User: The target is a phage portal protein from Bacillaceae.

Target sequence: MKNFGDLVQAGKNYIEDIEIDFNKEKYSIPVRPLSKDENARIQKLQSKGQKTRGVLNQENPEKSSMEIEIDNAASAQYNAEAEILAVSLCIADGEKHTIEEVKNLPSGVVSQIAKAIYRISGIAVKKEDKEALKEELNSFRND

Starting minibinder: KKYEGENFKVEITDDYIRIKITGSKDFKTDFRQALLIVLEYFDDDNDFIFKFIKKLLKLIKKKFN

Predicted structure:
């Protein structure tokens, strides 16, 4: 019978090799998925550029208010920080990779690796999900 | 760029995105319209805007069923 430690190790054993093109060279980079704790850290960073406040009153919608602000520069910064963190955590080549090391990689390379990590972690945004959201939102415009 | 309805305002600039909705008799519909305006303004490659809008839509659906 396998124990919880065996389950944790099995989750960590999935590795995918991704191909990166940079400066006319091809690199094969092994990546693993984020753990649940690591995923929570990523999501926290991705939310930091967003502010929401207000009151939602189900019984009297006229008394509801909502104010939302996204700071574009801060959000871009925090999203970049989340990508850097994911890459530093999930390179599965047997070496430790620091935030400082990853920060010095070309932004496009970091983003490609992070997208693969998000995909195998089950948190990537899919094209089908984007189309479904657009369709759902559009249905209200036709009243 | 600004979009305005009777009880909502969407403002999109290089520095920020703002949505304000107050006093709407059909809050759910006005909020969803505001979200669509933001989503249509950005290209499909802007994953953080997509995630943010999806989160807000979930919030409104939970609150107003």

Every structure and binding effect here comes from computation, not measurement.

What does F27L/D47E/F48L do?

Expert: It is predicted to impair binding severely, so the starting design remains the baseline. Originally, F27 in the binder's first helix rests against target L56 and S64 to M66. In the second helix, D47 pairs with target K130 and F48 lies on target S75 and N79. Losing both rings may cost important packing, but the variant cannot be placed reliably enough to tell.

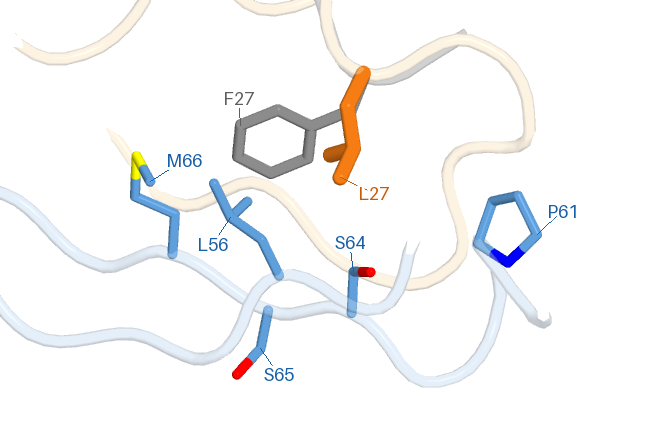
F27L near target L56, P61, S64, S65 and M66, with the old side chain gray, the new one orange and target residues blue. Here and below, any dashes link polar atoms that lie close in one sampled model; some don't hold up in repeat predictions, and the text doesn't count them.

User: What about R18K/F50V/K63N?

Expert: Predicted binding hardly changes, and the baseline stays. On the binder's third strand, K18 still touches target E69 but loses the salt bridge. In the second helix, the smaller V50 keeps target V125 and K130 while releasing D129 and L133, and N63 loses a backbone hydrogen bond to target Q58. These contacts appear dispensable, or are offset elsewhere.

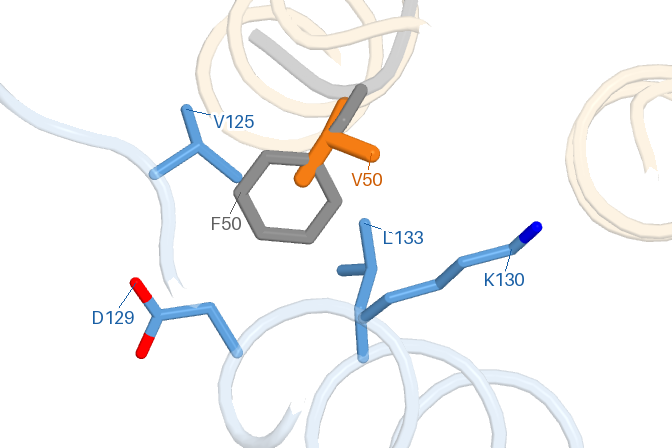
F50V with target V125, D129, K130 and L133.

User: And F31M/F48Y/I60L?

Expert: This variant is expected to be a stronger binder and becomes the baseline. Y48 keeps the old ring's contacts, reaches target I70 and adds a hydrogen bond to target N72, as a hydroxyl allows. M31 and L60, on opposite helices, retain their hydrophobic partners and both gain target F140. Any of these could contribute.

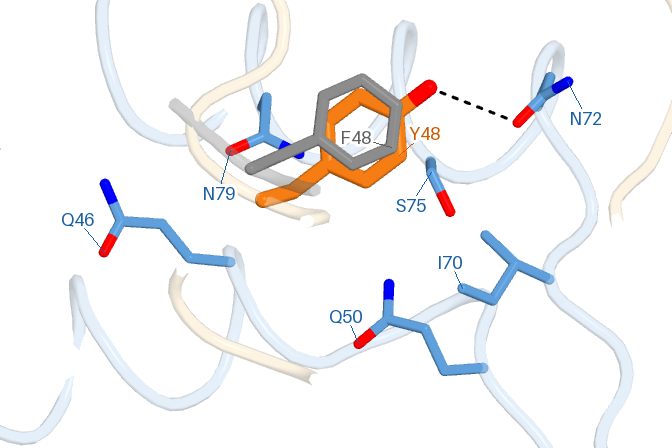
F48Y among target Q46, Q50, I70, N72, S75 and N79.

User: How does L36E fare?

Expert: It is level by the score and is not kept. Glutamate touches target L137 from the first helix just as leucine does, suggesting an edge position that tolerates charge.

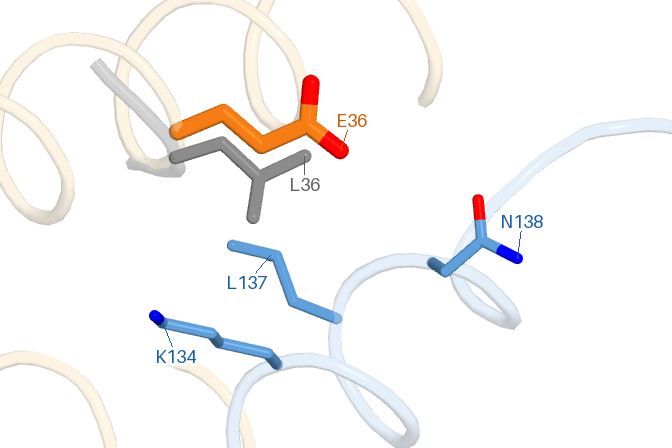
L36E beside target K134, L137 and N138.

User: What happens with Y16L/I17T/M31K?

Expert: The variant is inferior by the score and is dropped. On the third strand, L16 gains contact with target E69, while T17 preserves the backbone pairing with target I70 and adds a hydrogen bond to N72. K31, however, abandons methionine's contacts with target M66, I68 and F140. A charge facing that hydrophobic patch is a plausible cause.

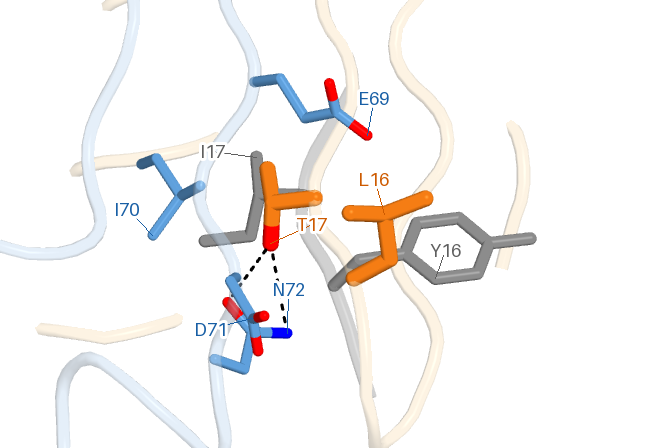
I17T and Y16L along target E69, I70, D71 and N72.

User: What about F42M/D44Q/D47F?

Expert: Binding is predicted to stay about the same, so the baseline holds. In the loop between the helices, Q44 gives up aspartate's salt bridge to target K130, while M42 gains packing and a backbone hydrogen bond there, perhaps compensating. F47 simply inherits the contact with target V125.

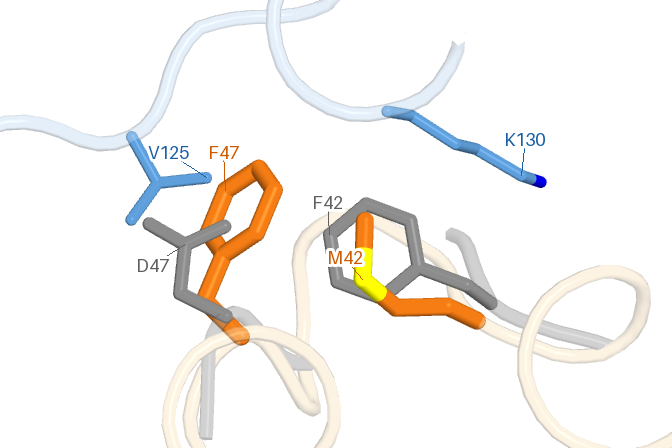
D47F and F42M with target V125 and K130.

User: And M31K/L39D/F64S?

Expert: This is expected to be a far weaker binder and is discarded. In the baseline, M31 covers target M66, I68 and F140, L39 in the same helix meets target L133 and K134, and F64 near the binder's end touches target L56 and Q58. No trustworthy arrangement emerges, but making all these side chains polar probably removes hydrophobic burial.

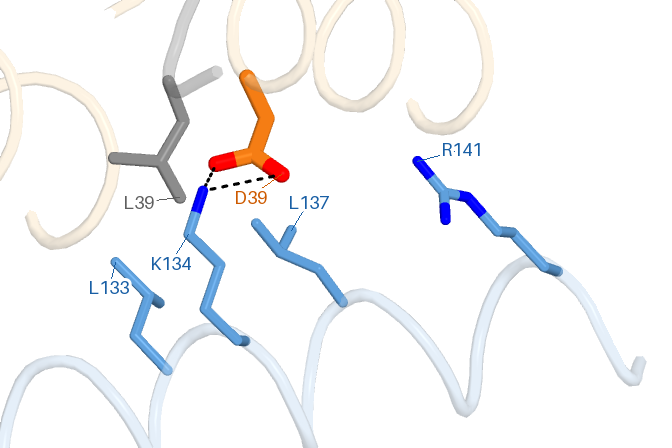
L39D near target L133, K134, L137 and R141.

User: What does I53M do?

Expert: It leaves predicted binding essentially unchanged and is not adopted. Isoleucine in the second helix presses against target L133 and L137, whereas methionine only grazes them. A tight fit here seems unnecessary.

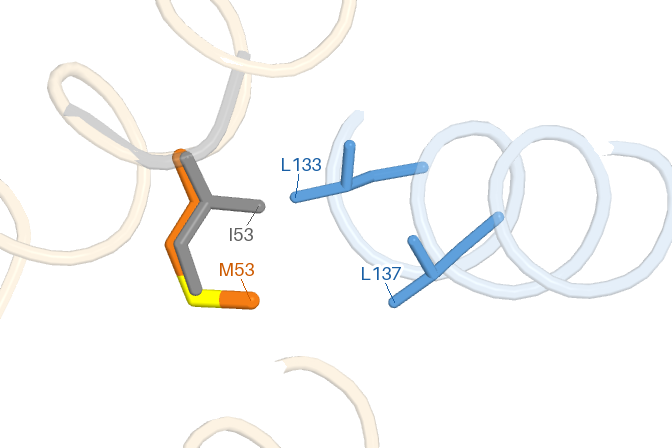
I53M beside target L133 and L137.

User: How about D44I/L56N/L57I?

Expert: It is predicted to impair binding greatly, and the baseline stands. I44 trades the salt bridge to target K130 for packing on V125 to K127. In the second helix, I57 loses target F140 and gains L133, while N56, like leucine, barely reaches target I68. Strand contacts shift too, so a polar residue at 56 and a differently branched one at 57 may disturb the binder's own packing.

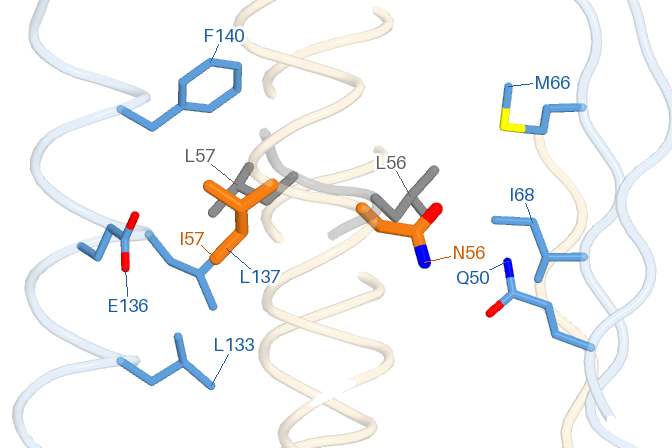
L57I and L56N with target Q50, M66, I68, L133, E136, L137 and F140.

User: What about K63N alone?

Expert: The score is about the same, so K63 stays. Either side chain touches target L56 from the end of the second helix, and the positive charge appears to add little.

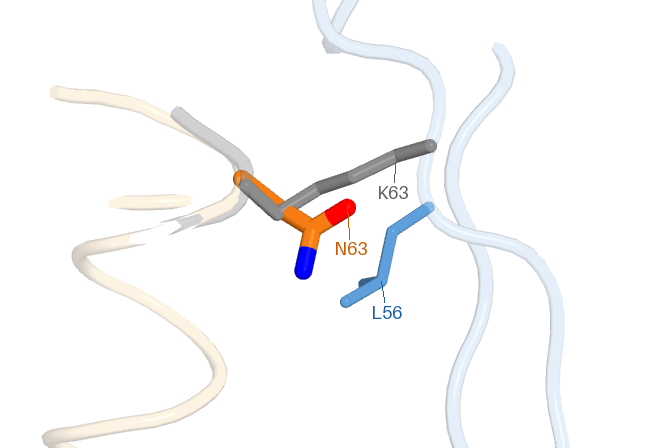
K63N next to target L56.

User: And K51R?

Expert: The edit is predicted to improve binding and joins the baseline. Lysine in the second helix hydrogen bonds to target Q46 and the I123 backbone, and touches V125. Arginine instead lies against Q46 and hydrogen bonds to target N79. Its longer reach and broad donor group may suit this polar patch.

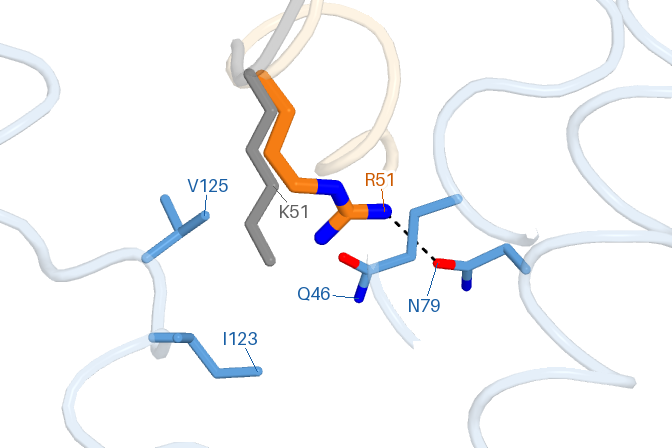
K51R among target Q46, N79, I123 and V125.

User: What does I21V do?

Expert: The variant is expected to bind about equally well and is set aside. This strand position pairs with target M66 through the backbone, which valine does just as isoleucine does.

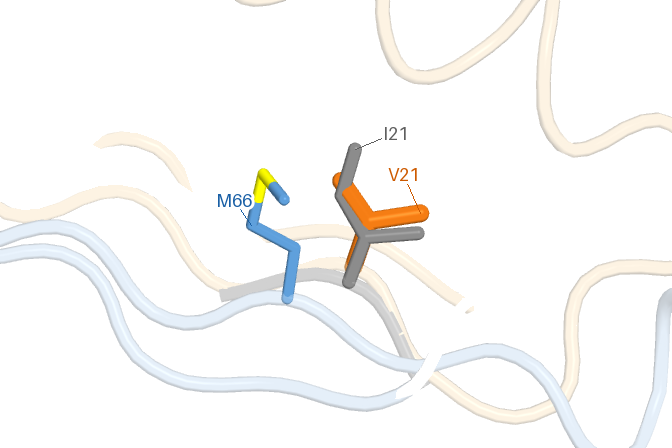
I21V opposite target M66.

User: How does E40Y/F50V/I53L fare?

Expert: It is superior by the score and becomes the baseline. Y40, in the first helix, loses glutamate's salt bridge to target K134 and finds no lasting partner. V50 releases target D129 and L133, and L53 keeps L133 but leaves L137. These losses do not explain the gain, although binder V38 and F42 now reach target I70, hinting at repacking. F50V also appears in an earlier neutral variant, and no edit can be credited alone.

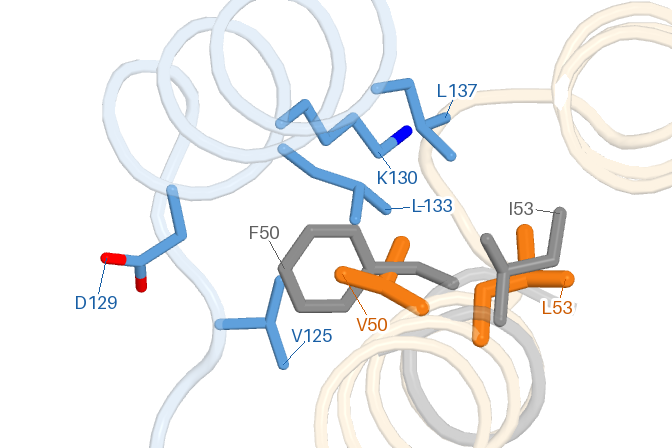
F50V and I53L with target V125, D129, K130, L133 and L137.

User: What about K28G/L35M/N65E?

Expert: A weaker binder is expected, so the baseline is retained. Glycine removes K28's packing against target F140, R141 and N142, and may loosen the first helix. M35 keeps leucine's contact with target L137, and the binder's last residue makes no lasting contact either way. K28G is thus a suspect, though unproven.

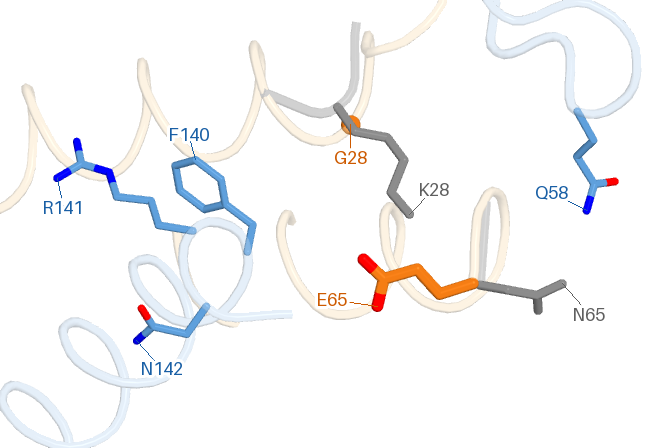
K28G and N65E with target Q58, F140, R141 and N142.

User: And I49R?

Expert: It is far inferior by the score and is not kept. Isoleucine in the second helix sits against target Q50 and I70. Arginine keeps I70 and hydrogen bonds to target N72, but loses Q50, and distant contacts with target R141 and N142 disappear. A long, charged side chain probably fits poorly where a compact hydrophobic one sits.

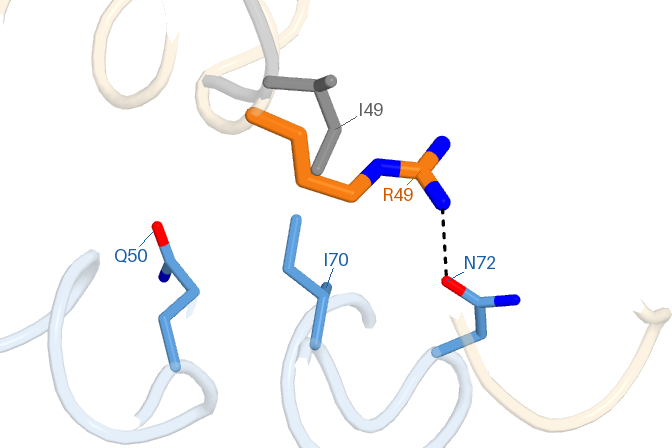
I49R with target Q50, I70 and N72.

User: What happens with R18L/R51K/L59F?

Expert: The combination is predicted to impair binding, leaving the baseline in place. L18 loses the salt bridge to target E69 and touches E67 instead, while F59 keeps leucine's contact with target L56. R51K undoes a favorable edit and may contribute. Yet both residues at 51 here engage target Q46, I123 and V125 alike, so contacts do not explain arginine's advantage.

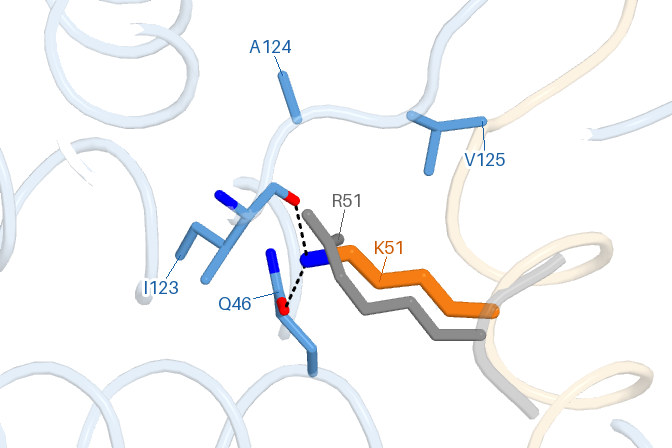
R51K beside target Q46, I123, A124 and V125.

User: How about T22N/S24H/K28L?

Expert: It roughly ties by the score, and the baseline stays. Positions 22 and 24, where the strand turns into a loop, only brush the target before and after. L28 gives up most of lysine's packing on target F140 to N142. That loss looks tolerable, so any harm from glycine here may stem more from helix flexibility.

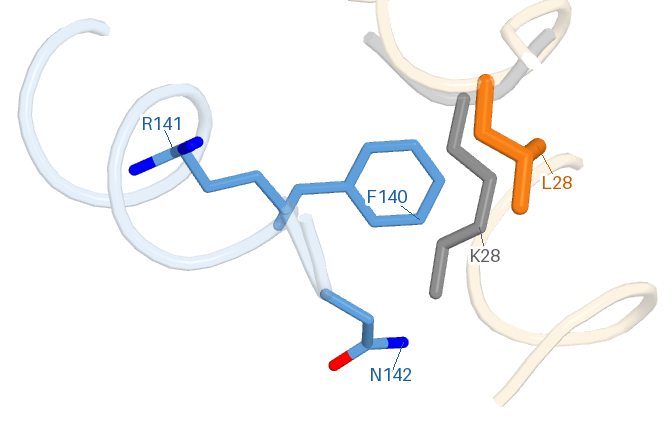
K28L near target F140, R141 and N142.

User: What does F27K/M31W/K54R do?

Expert: It is expected to be a much weaker binder and is not carried forward. K27 leaves the ring's site among target L56, P61 and S64 to M66. W31 keeps target M66 and adds I68, and R54 swaps packing on target L133 for a salt bridge to D129. Losing F27 is a likely cause, as the F27L variant also fares very poorly, though neither isolates it.

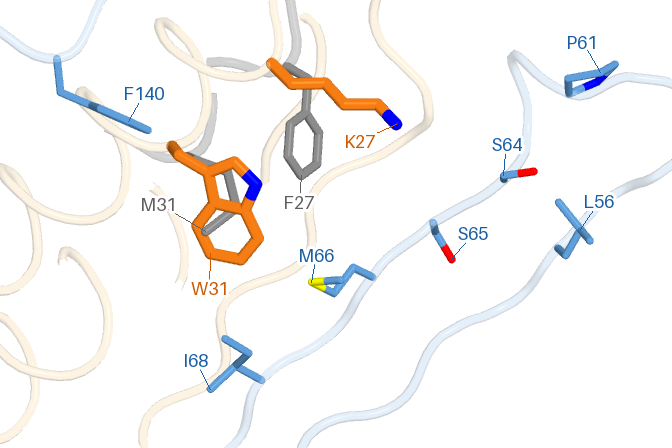
F27K and M31W with target L56, P61, S64, S65, M66, I68 and F140.

User: Which design is best overall?

Expert: The current baseline, carrying F31M/E40Y/F48Y/F50V/K51R/I53L/I60L, is expected to be a far stronger binder than the start, and its interface is predicted with confidence.

Final sequence: KKYEGENFKVEITDDYIRIKITGSKDFKTDMRQALLIVLYYFDDDNDYIVRFLKKLLKLLKKKFN

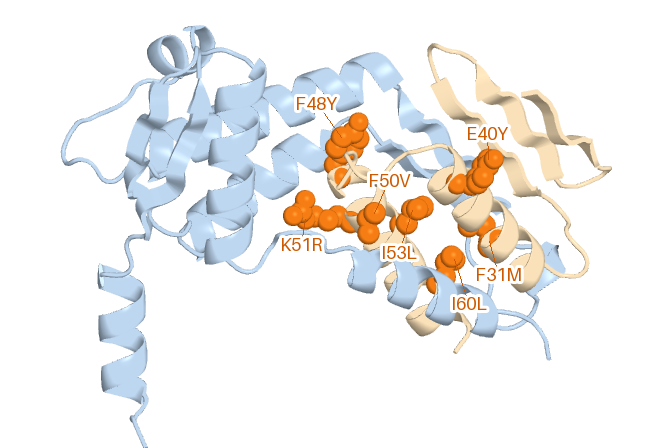
The final complex, with the target pale blue, the binder pale orange and side chains that differ from the start as orange spheres.

User: What does this target want from a binder?

Expert: The predictions favor a strand whose residues 17, 19 and 21 pair through the backbone with target I70, I68 and M66, backed by two helices offering hydrophobic side chains. The clearest preferences, from single edits, are isoleucine over arginine at binder position 49, against target Q50 and I70, and arginine over lysine at 51, near target Q46.

Combined edits suggest keeping an aromatic ring at binder position 27 against target L56 and M66, methionine at 31, and tyrosine at 48 by target S75 and N79. They also favor leucines at binder positions 39, 56, 57 and 60 and phenylalanine at 64, which together cover target L56, I68, L133, L137 and F140. Binder positions 21, 36, 53 and 63 tolerate the substitutions tried.

The predictions argue against charges at binder positions 27, 31, 39 and 49, and possibly glycine in the first helix. Above all, they disfavor trading hydrophobic packing for a new hydrogen bond or salt bridge.